Interviewer: A lone tryptophan stands out in this site on bacterial CutA1, a divalent ion tolerance protein. The binder is a nanobody.

The target sequence is: MTPYIQVVTTVADRTVAERLAAHLLEQRLAACVQITPCTSWYRWQGAIEQGEEMVCTVKSRRDLFPELCRAVRALHPYEVPEILASPVVDGGESYLHWLEQELRPAKED

The starting nanobody is: EVQLVESGGGLVQPGGSLRLSCAASGFAFTFAGMHWVRQAPGKGLEWIGRIDVSGKTDYAPSLKSLVTISRDNSKNTLYLQMNSLRAEDTATYYCVRERQSRRKYELGHWGQGTTVTVSS

Structure prediction before any mutation:
Amino acid sequence: MTPYIQVVTTVADRTVAERLAAHLLEQRLAACVQITPCTSWYRWQGAIEQGEEMVCTVKSRRDLFPELCRAVRALHPYEVPEILASPVVDGGESYLHWLEQELRPAKED
Amino acid sequence: EVQLVESGGGLVQPGGSLRLSCAASGFAFTFAGMHWVRQAPGKGLEWIGRIDVSGKTDYAPSLKSLVTISRDNSKNTLYLQMNSLRAEDTATYYCVRERQSRRKYELGHWGQGTTVTVSS
Repeated sequence: MTPYIQVVTTVADRTVAERLAAHLLEQRLAACVQITPCTSWYRWQGAIEQGEEMVCTVKSRRDLFPELCRAVRALHPYEVPEILASPVVDGGESYLHWLEQELRPAKED
Repeated sequence: EVQLVESGGGLVQPGGSLRLSCAASGFAFTFAGMHWVRQAPGKGLEWIGRIDVSGKTDYAPSLKSLVTISRDNSKNTLYLQMNSLRAEDTATYYCVRERQSRRKYELGHWGQGTTVTVSS
């Protein structure tokens, strides 16, 4: 188990996805944000709905999640945003080293 | 807290022009679509139009040639330009932040409104 996480959040608009990505990178809450178009099917208010969305996959670290989640909630246009963290079980050593360098420093105390 | 403060209303002669402003605070303005809605005295609410996060606009068909909605993200300000004003344009004009229930867009937080009176 590494200390790193991938956080998924989904928005309707590519412009929103790009602005969110820029913010998280500027704050060093993310080392990378991948934006992928998708078609979503989901239950909402008693019906099955579908639509096009943009998935943001955020490369970060577990200790940053509380601040990352707060930042996303403050900016995200959805009333009930998808914000899900998955653990990075393992990864390429050089890539994980790069993640650490680009993220906020870990707290020592 | 979310605040939307409209300004620029007042008395204007028929045929005149007016630009309304809406100062936004308490939320990420660049992440929200915005609307203008009006209510004439004794009438129901009339949707004027919207502008999305990328600056794309959509207007009520009856008002399409008479109004222009714009936004200045650096000033957190929404604008409504109205031209060739008529007596029927007399109303209270509201700035409204869009609420997004995933893919569905609804009118969310409303400003206090600014009153425009078109009279000779």

How do they meet?

Designer: That tryptophan is W44, numbering each chain sequentially rather than by an antibody scheme. The binder's CDR3 lies against the target strands carrying Y42, W44 and E53, and the loop from P77 to E79. CDR1 and CDR2 meet the helical side, around target V16, R19 and L75. All structures here are modelled, and every verdict on binding is a prediction drawn from them, not a measurement. Each variant is compared with the incumbent, the best design so far.

Interviewer: R103K in CDR3: good idea or bad idea for binding?

Designer: Bad idea; predicted binding drops. Arginine rests against target A12 and E52 and hydrogen-bonds to the E52 backbone. Lysine may be unable to reproduce that, but the variant has no reliable pose to check. The start remains the incumbent.

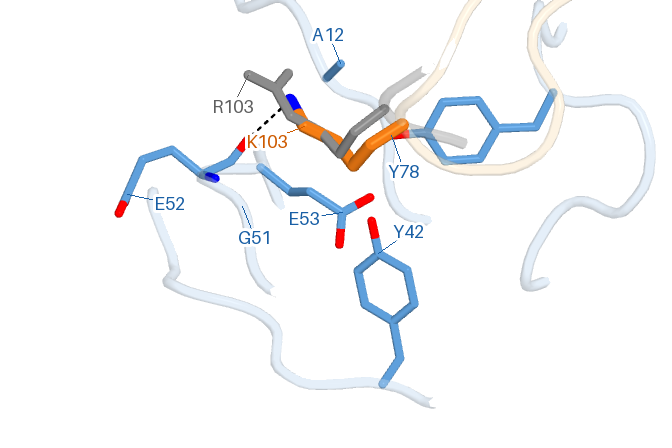
R103K near target A12 and E52, with the old side chain gray, the new one orange and target residues blue. Throughout, dashed lines are the polar contacts of just the one model drawn; only those that persist from model to model count as bonds in the text.

Interviewer: Describe the binding consequence of A32F with R103L.

Designer: Improvement, predicted to be large. In CDR1, A32 has no steady contact, while phenylalanine reaches target P77. Leucine gives up the backbone hydrogen bond but nestles among target A12, Y42, G51 and E53. Added nonpolar packing plausibly helps, though neither change can take the credit alone. Both carry forward.

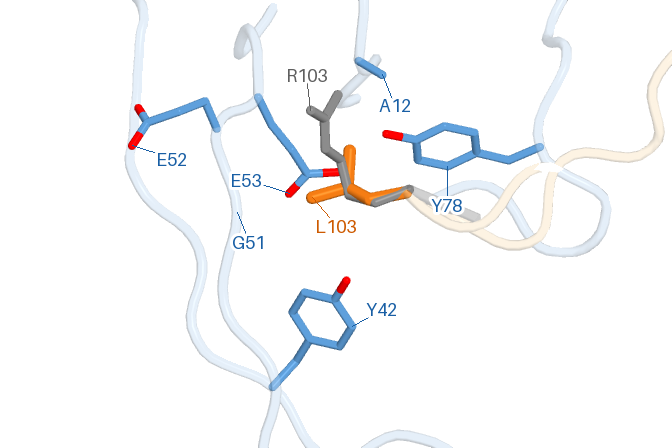
R103L among target A12, Y42, G51 and E53.

Interviewer: Is the T30Y, L103W variant a weaker or stronger partner?

Designer: Much weaker, the prediction says. Binder T30 lies against target R19 and hydrogen-bonds to it through the backbone, while L103 sits against the strands. Bulky rings may crowd either spot, but no trustworthy pose emerges. The incumbent stays.

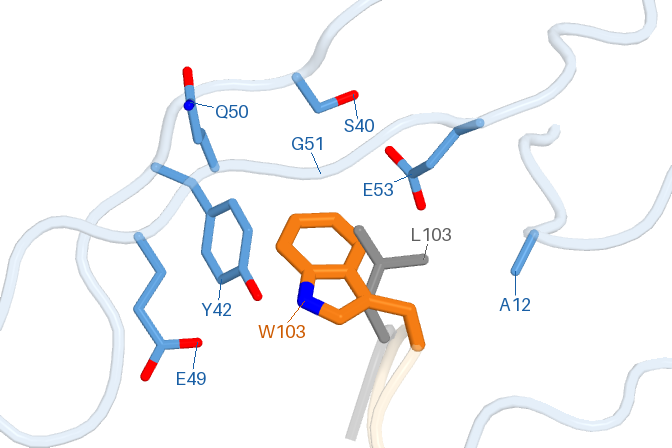
L103W near target A12, Y42 and E53.

Interviewer: Is A28P with Q100V tolerated without loss of affinity?

Designer: No, predicted affinity falls sharply. Proline keeps alanine's CDR1 contact with target L75. In CDR3, valine still touches target Y78 but loses glutamine's contact with P77 and its backbone pairing with E79. Binder R102 also loses target Y78 and its salt bridge to E53, while gaining W44. That suggests a displaced CDR3, though proline may contribute. Neither change is kept.

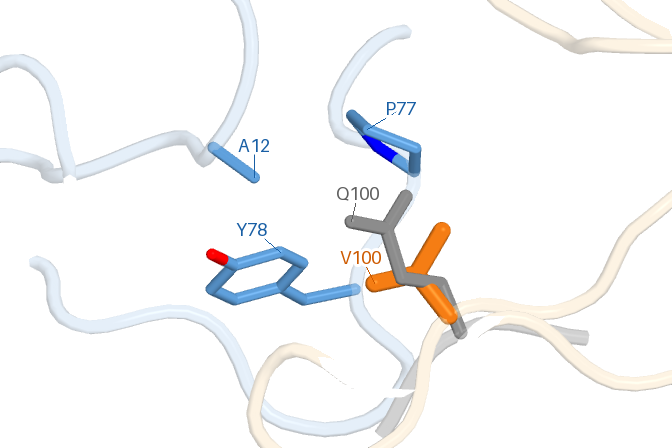
Q100V beside target P77 and Y78.

Interviewer: Does T30R with L103Y make the association less stable?

Designer: Yes, far less stable in the prediction, with no dependable pose. Arginine would bring a positive charge near target R19, and tyrosine may be too large for leucine's place by target A12 and Y42. Both explanations are conjecture, and the incumbent stands.

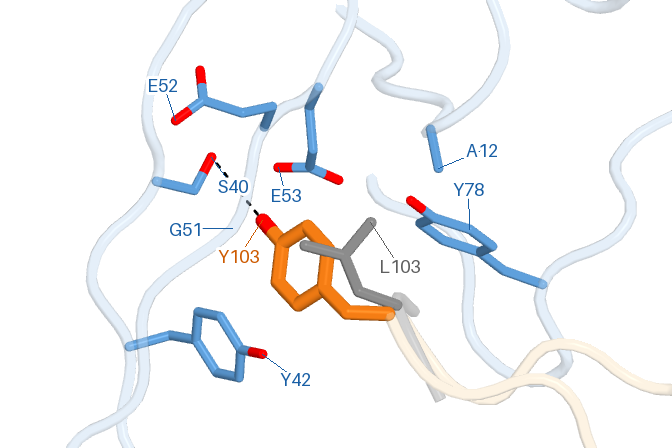
L103Y near target A12, Y42 and G51.

Interviewer: F31S with R99E: good idea or bad?

Designer: Bad; modelled binding drops. In CDR1, F31 fits against V16, R19, L20 and L75 on the target's helices. Serine instead hydrogen-bonds to the L75 backbone and touches P77. In CDR3, glutamate loses arginine's salt bridge to target E79 and finds no steady partner. Lost burial and charge reversal could both matter, and neither change stays.

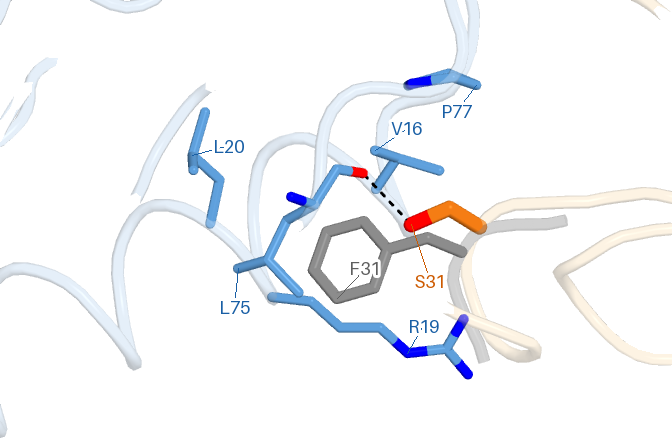
F31S with target V16, R19, L20, L75 and P77.

Interviewer: Give me a verdict on V53W with Q100T.

Designer: Decline, and a steep one as computed. In CDR2, V53 touches target D13, T15 and V16 and makes a backbone hydrogen bond to R19. Tryptophan may not fit there, and branched threonine may disturb Q100's pairing with target E79. The variant cannot be placed with confidence, so the cause stays open. It is set aside.

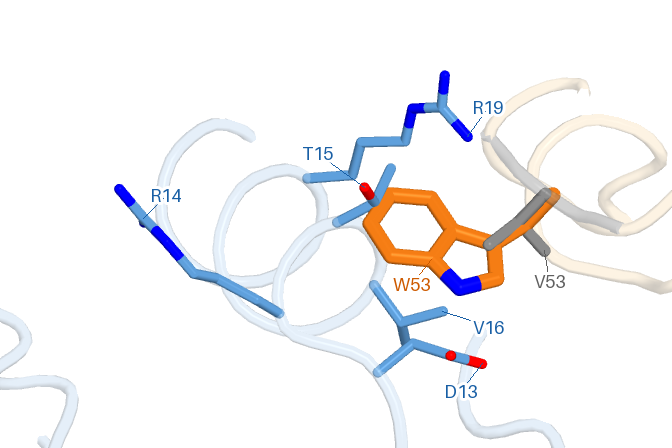
V53W, laid onto the earlier design's pose, near target D13, T15, V16 and R19.

Interviewer: Does S101Y make a weaker or stronger partner?

Designer: Stronger, it appears from the prediction. Serine at this CDR3 position touches target W44, and tyrosine reaches both W44 and E79. The broad ring probably covers more surface, outweighing the packing lost between binder R102 and target E53, and binder L103 and target Y42. This change earns its own credit and joins the incumbent.

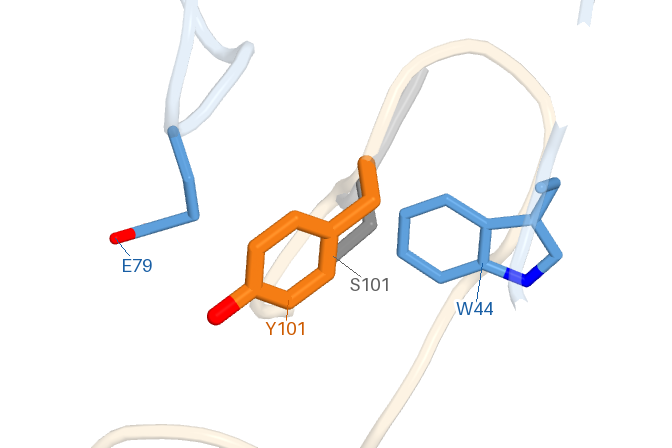
S101Y beside target W44 and E79.

Interviewer: Is A28S with Q100R tolerated?

Designer: No, some predicted affinity is lost. Serine still touches target L75. Arginine preserves the Y78 contact and E79 backbone pairing, and adds target P77, which glutamine no longer touches in this incumbent. Binder V53 slips off target T15, but the contacts offer no clear explanation. The incumbent holds.

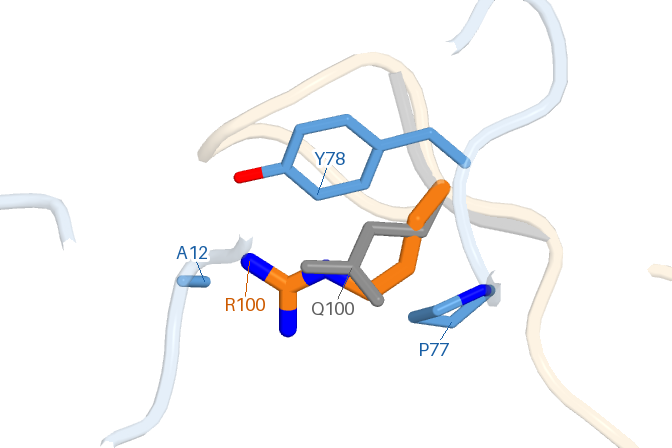
Q100R beside target P77 and Y78.

Interviewer: Does Y101L with R102V destabilize the association?

Designer: Yes, it is expected to be much less stable. The changes remove the ring lying on target W44 and E79, along with the arginine that touches target Y42 and Y78 and pairs with E53. Shorter aliphatic groups probably cannot do all that, although there is no reliable pose to confirm it. Both are dropped.

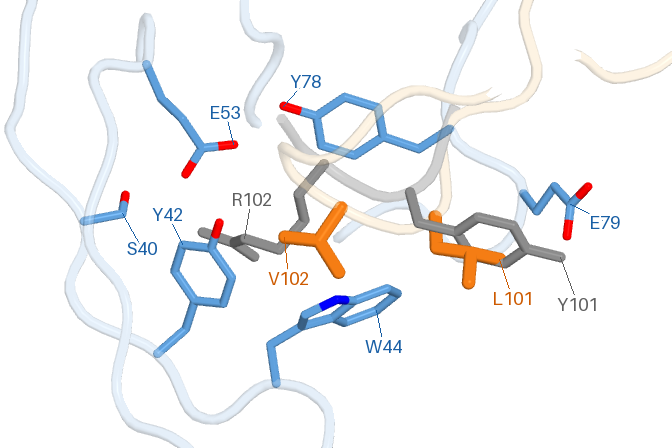
Y101L and R102V with target Y42, W44, E53, Y78 and E79.

Interviewer: F32Y with K104H: good or bad for binding?

Designer: Good; predicted affinity rises. Tyrosine keeps phenylalanine's contact with target P77. In CDR3, K104 lies against target W44 and E49 and forms a salt bridge with the latter. Histidine trades that bridge for hydrogen bonds to both while staying in contact. A compact polar ring may suit that spot, though the changes aren't separated. Both enter the incumbent.

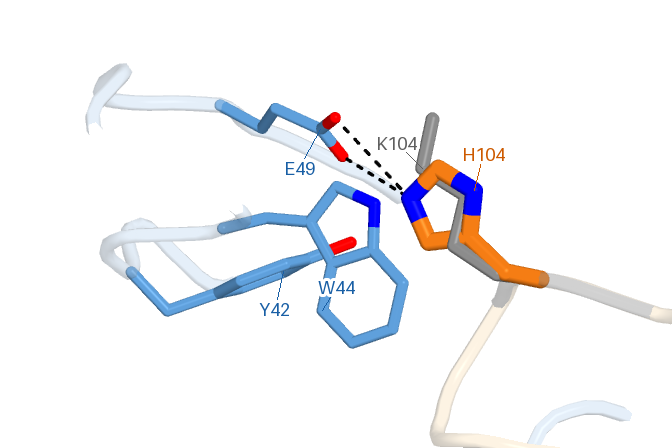
K104H beside target W44 and E49.

Interviewer: What follows from T30S with R102H?

Designer: Decline, as modelled. Serine retains threonine's interactions with target R19. Histidine keeps target Y42 but loses arginine's Y78 contact and E53 salt bridge. Its shorter, mostly neutral side chain makes it the likelier cause. Neither change is retained.

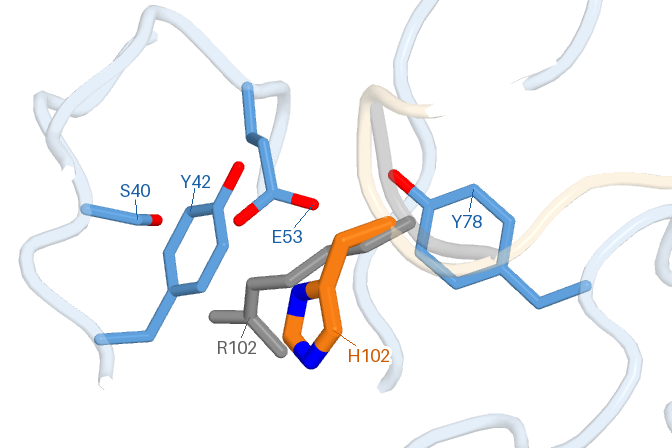
R102H among target Y42, E53 and Y78.

Interviewer: Is the F31A variant a weaker or stronger partner?

Designer: Far weaker, by prediction. Alanine touches only target P77, abandoning the patch of V16, R19, L20 and L75. CDR2 suffers too, losing hydrogen bonds from binder V53 to target R19 and from binder S54 to target T15. The phenyl ring seems to anchor this whole side, and it stays.

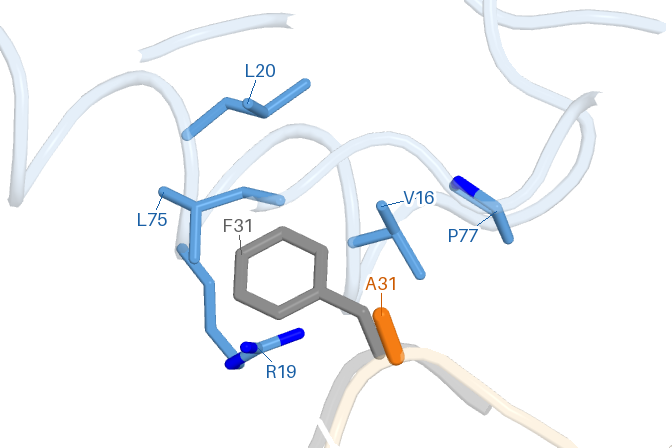
F31A with target V16, R19, L20, L75 and P77.

Interviewer: Can the binder take Y101W with R102V without losing affinity?

Designer: No, computed affinity falls. Tryptophan covers target W44 and E79 as tyrosine does. Valine touches target Y42 and makes a backbone hydrogen bond to Y78, but loses the packing against Y78 and the E53 salt bridge. Again the missing arginine is the suspect, and the incumbent is unchanged.

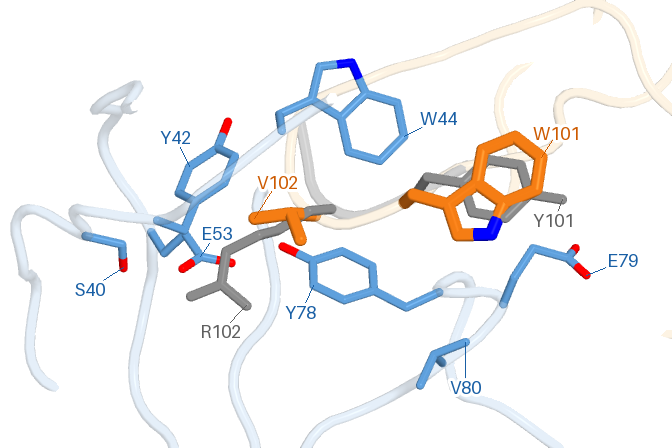
Y101W and R102V with target Y42, W44, E53, Y78 and E79.

Interviewer: Does Q100Y make the association less stable?

Designer: No, predicted stability is about the same. Tyrosine keeps the target Y78 contact and E79 backbone pairing and adds P77, while binder L103 regains target Y42. Extra contacts evidently need not bring a gain. Q100 stays in the incumbent.

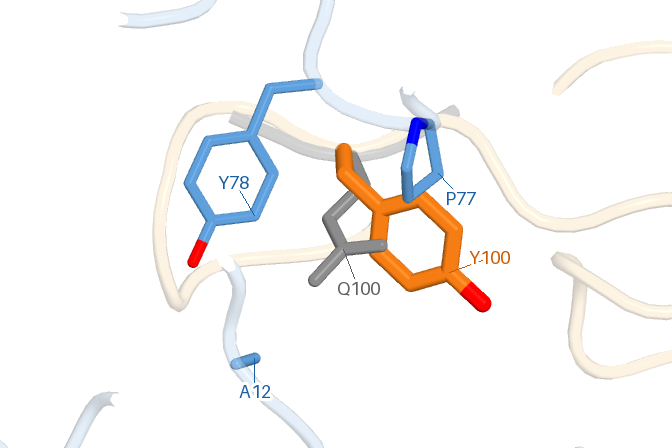
Q100Y beside target P77 and Y78.

Interviewer: R97Y with L103H: good idea or bad?

Designer: Bad; predicted binding drops steeply. In CDR3, R97 only grazes target E79, and tyrosine makes no lasting contact. Histidine keeps target G51 and E53 but swaps A12 for E52, hydrogen-bonding to its backbone. Binder T30 also stops leaning on target R19. Leucine's nonpolar fit may be missed, or R97 may support the loop's shape. Neither change carries forward.

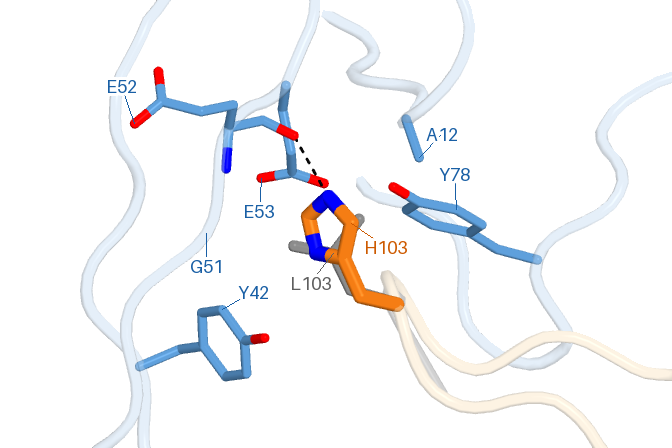
L103H among target A12, G51, E52 and E53.

Interviewer: Sum up T30W with Q100V.

Designer: Decline, predicted to be large. Yet tryptophan keeps threonine's interactions with target R19, valine keeps Y78 and the E79 backbone pairing, and binder L103 gains target Y42. The contacts don't explain this result, and the incumbent stays.

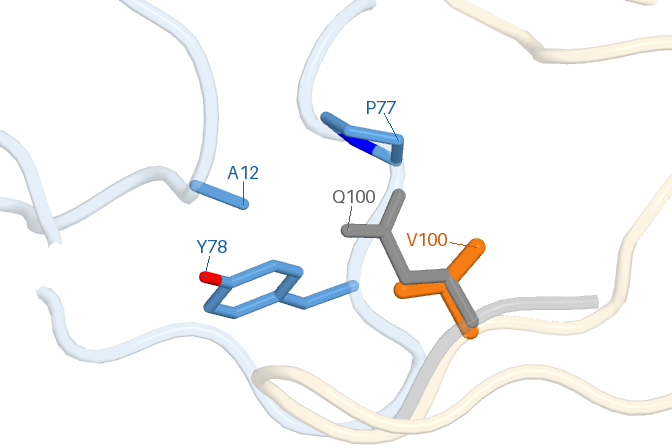
Q100V near target A12, P77 and Y78.

Interviewer: Which design ranks best overall?

Designer: The one carrying A32Y, S101Y, R103L and K104H relative to the start. It is predicted to bind far better, with a confidently modelled interface.

Its sequence is: EVQLVESGGGLVQPGGSLRLSCAASGFAFTFYGMHWVRQAPGKGLEWIGRIDVSGKTDYAPSLKSLVTISRDNSKNTLYLQMNSLRAEDTATYYCVRERQYRLHYELGHWGQGTTVTVSS

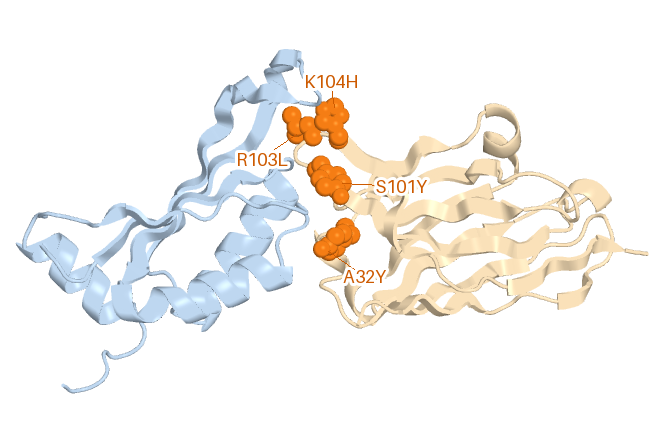
The whole final complex, with the target pale blue, the binder pale orange and side chains that differ from the start as orange spheres.

Interviewer: What does this target want from a binder?

Designer: The predictions favor phenylalanine at binder position 31, against the target's helical patch, and tyrosine at 101, across target W44 and E79. Single changes support both.

Paired changes suggest the rest: an aromatic ring at 32 on target P77, arginine at 102 to touch target Y42 and Y78 and pair with E53, leucine at 103 by target A12 and G51, and histidine at 104 to hydrogen-bond with target W44 and E49. Position 100 pairs its backbone with target E79, and glutamine and tyrosine serve about equally there.

The predictions disfavor shrinking binder F31. They also disfavor variants with bulky groups at 30 or 53, rings or lysine at 103, valine or threonine at 100, or replacements for R97, R99 or R102. Apart from the lysine, those changes all come in pairs, so treat each as a caution rather than a rule.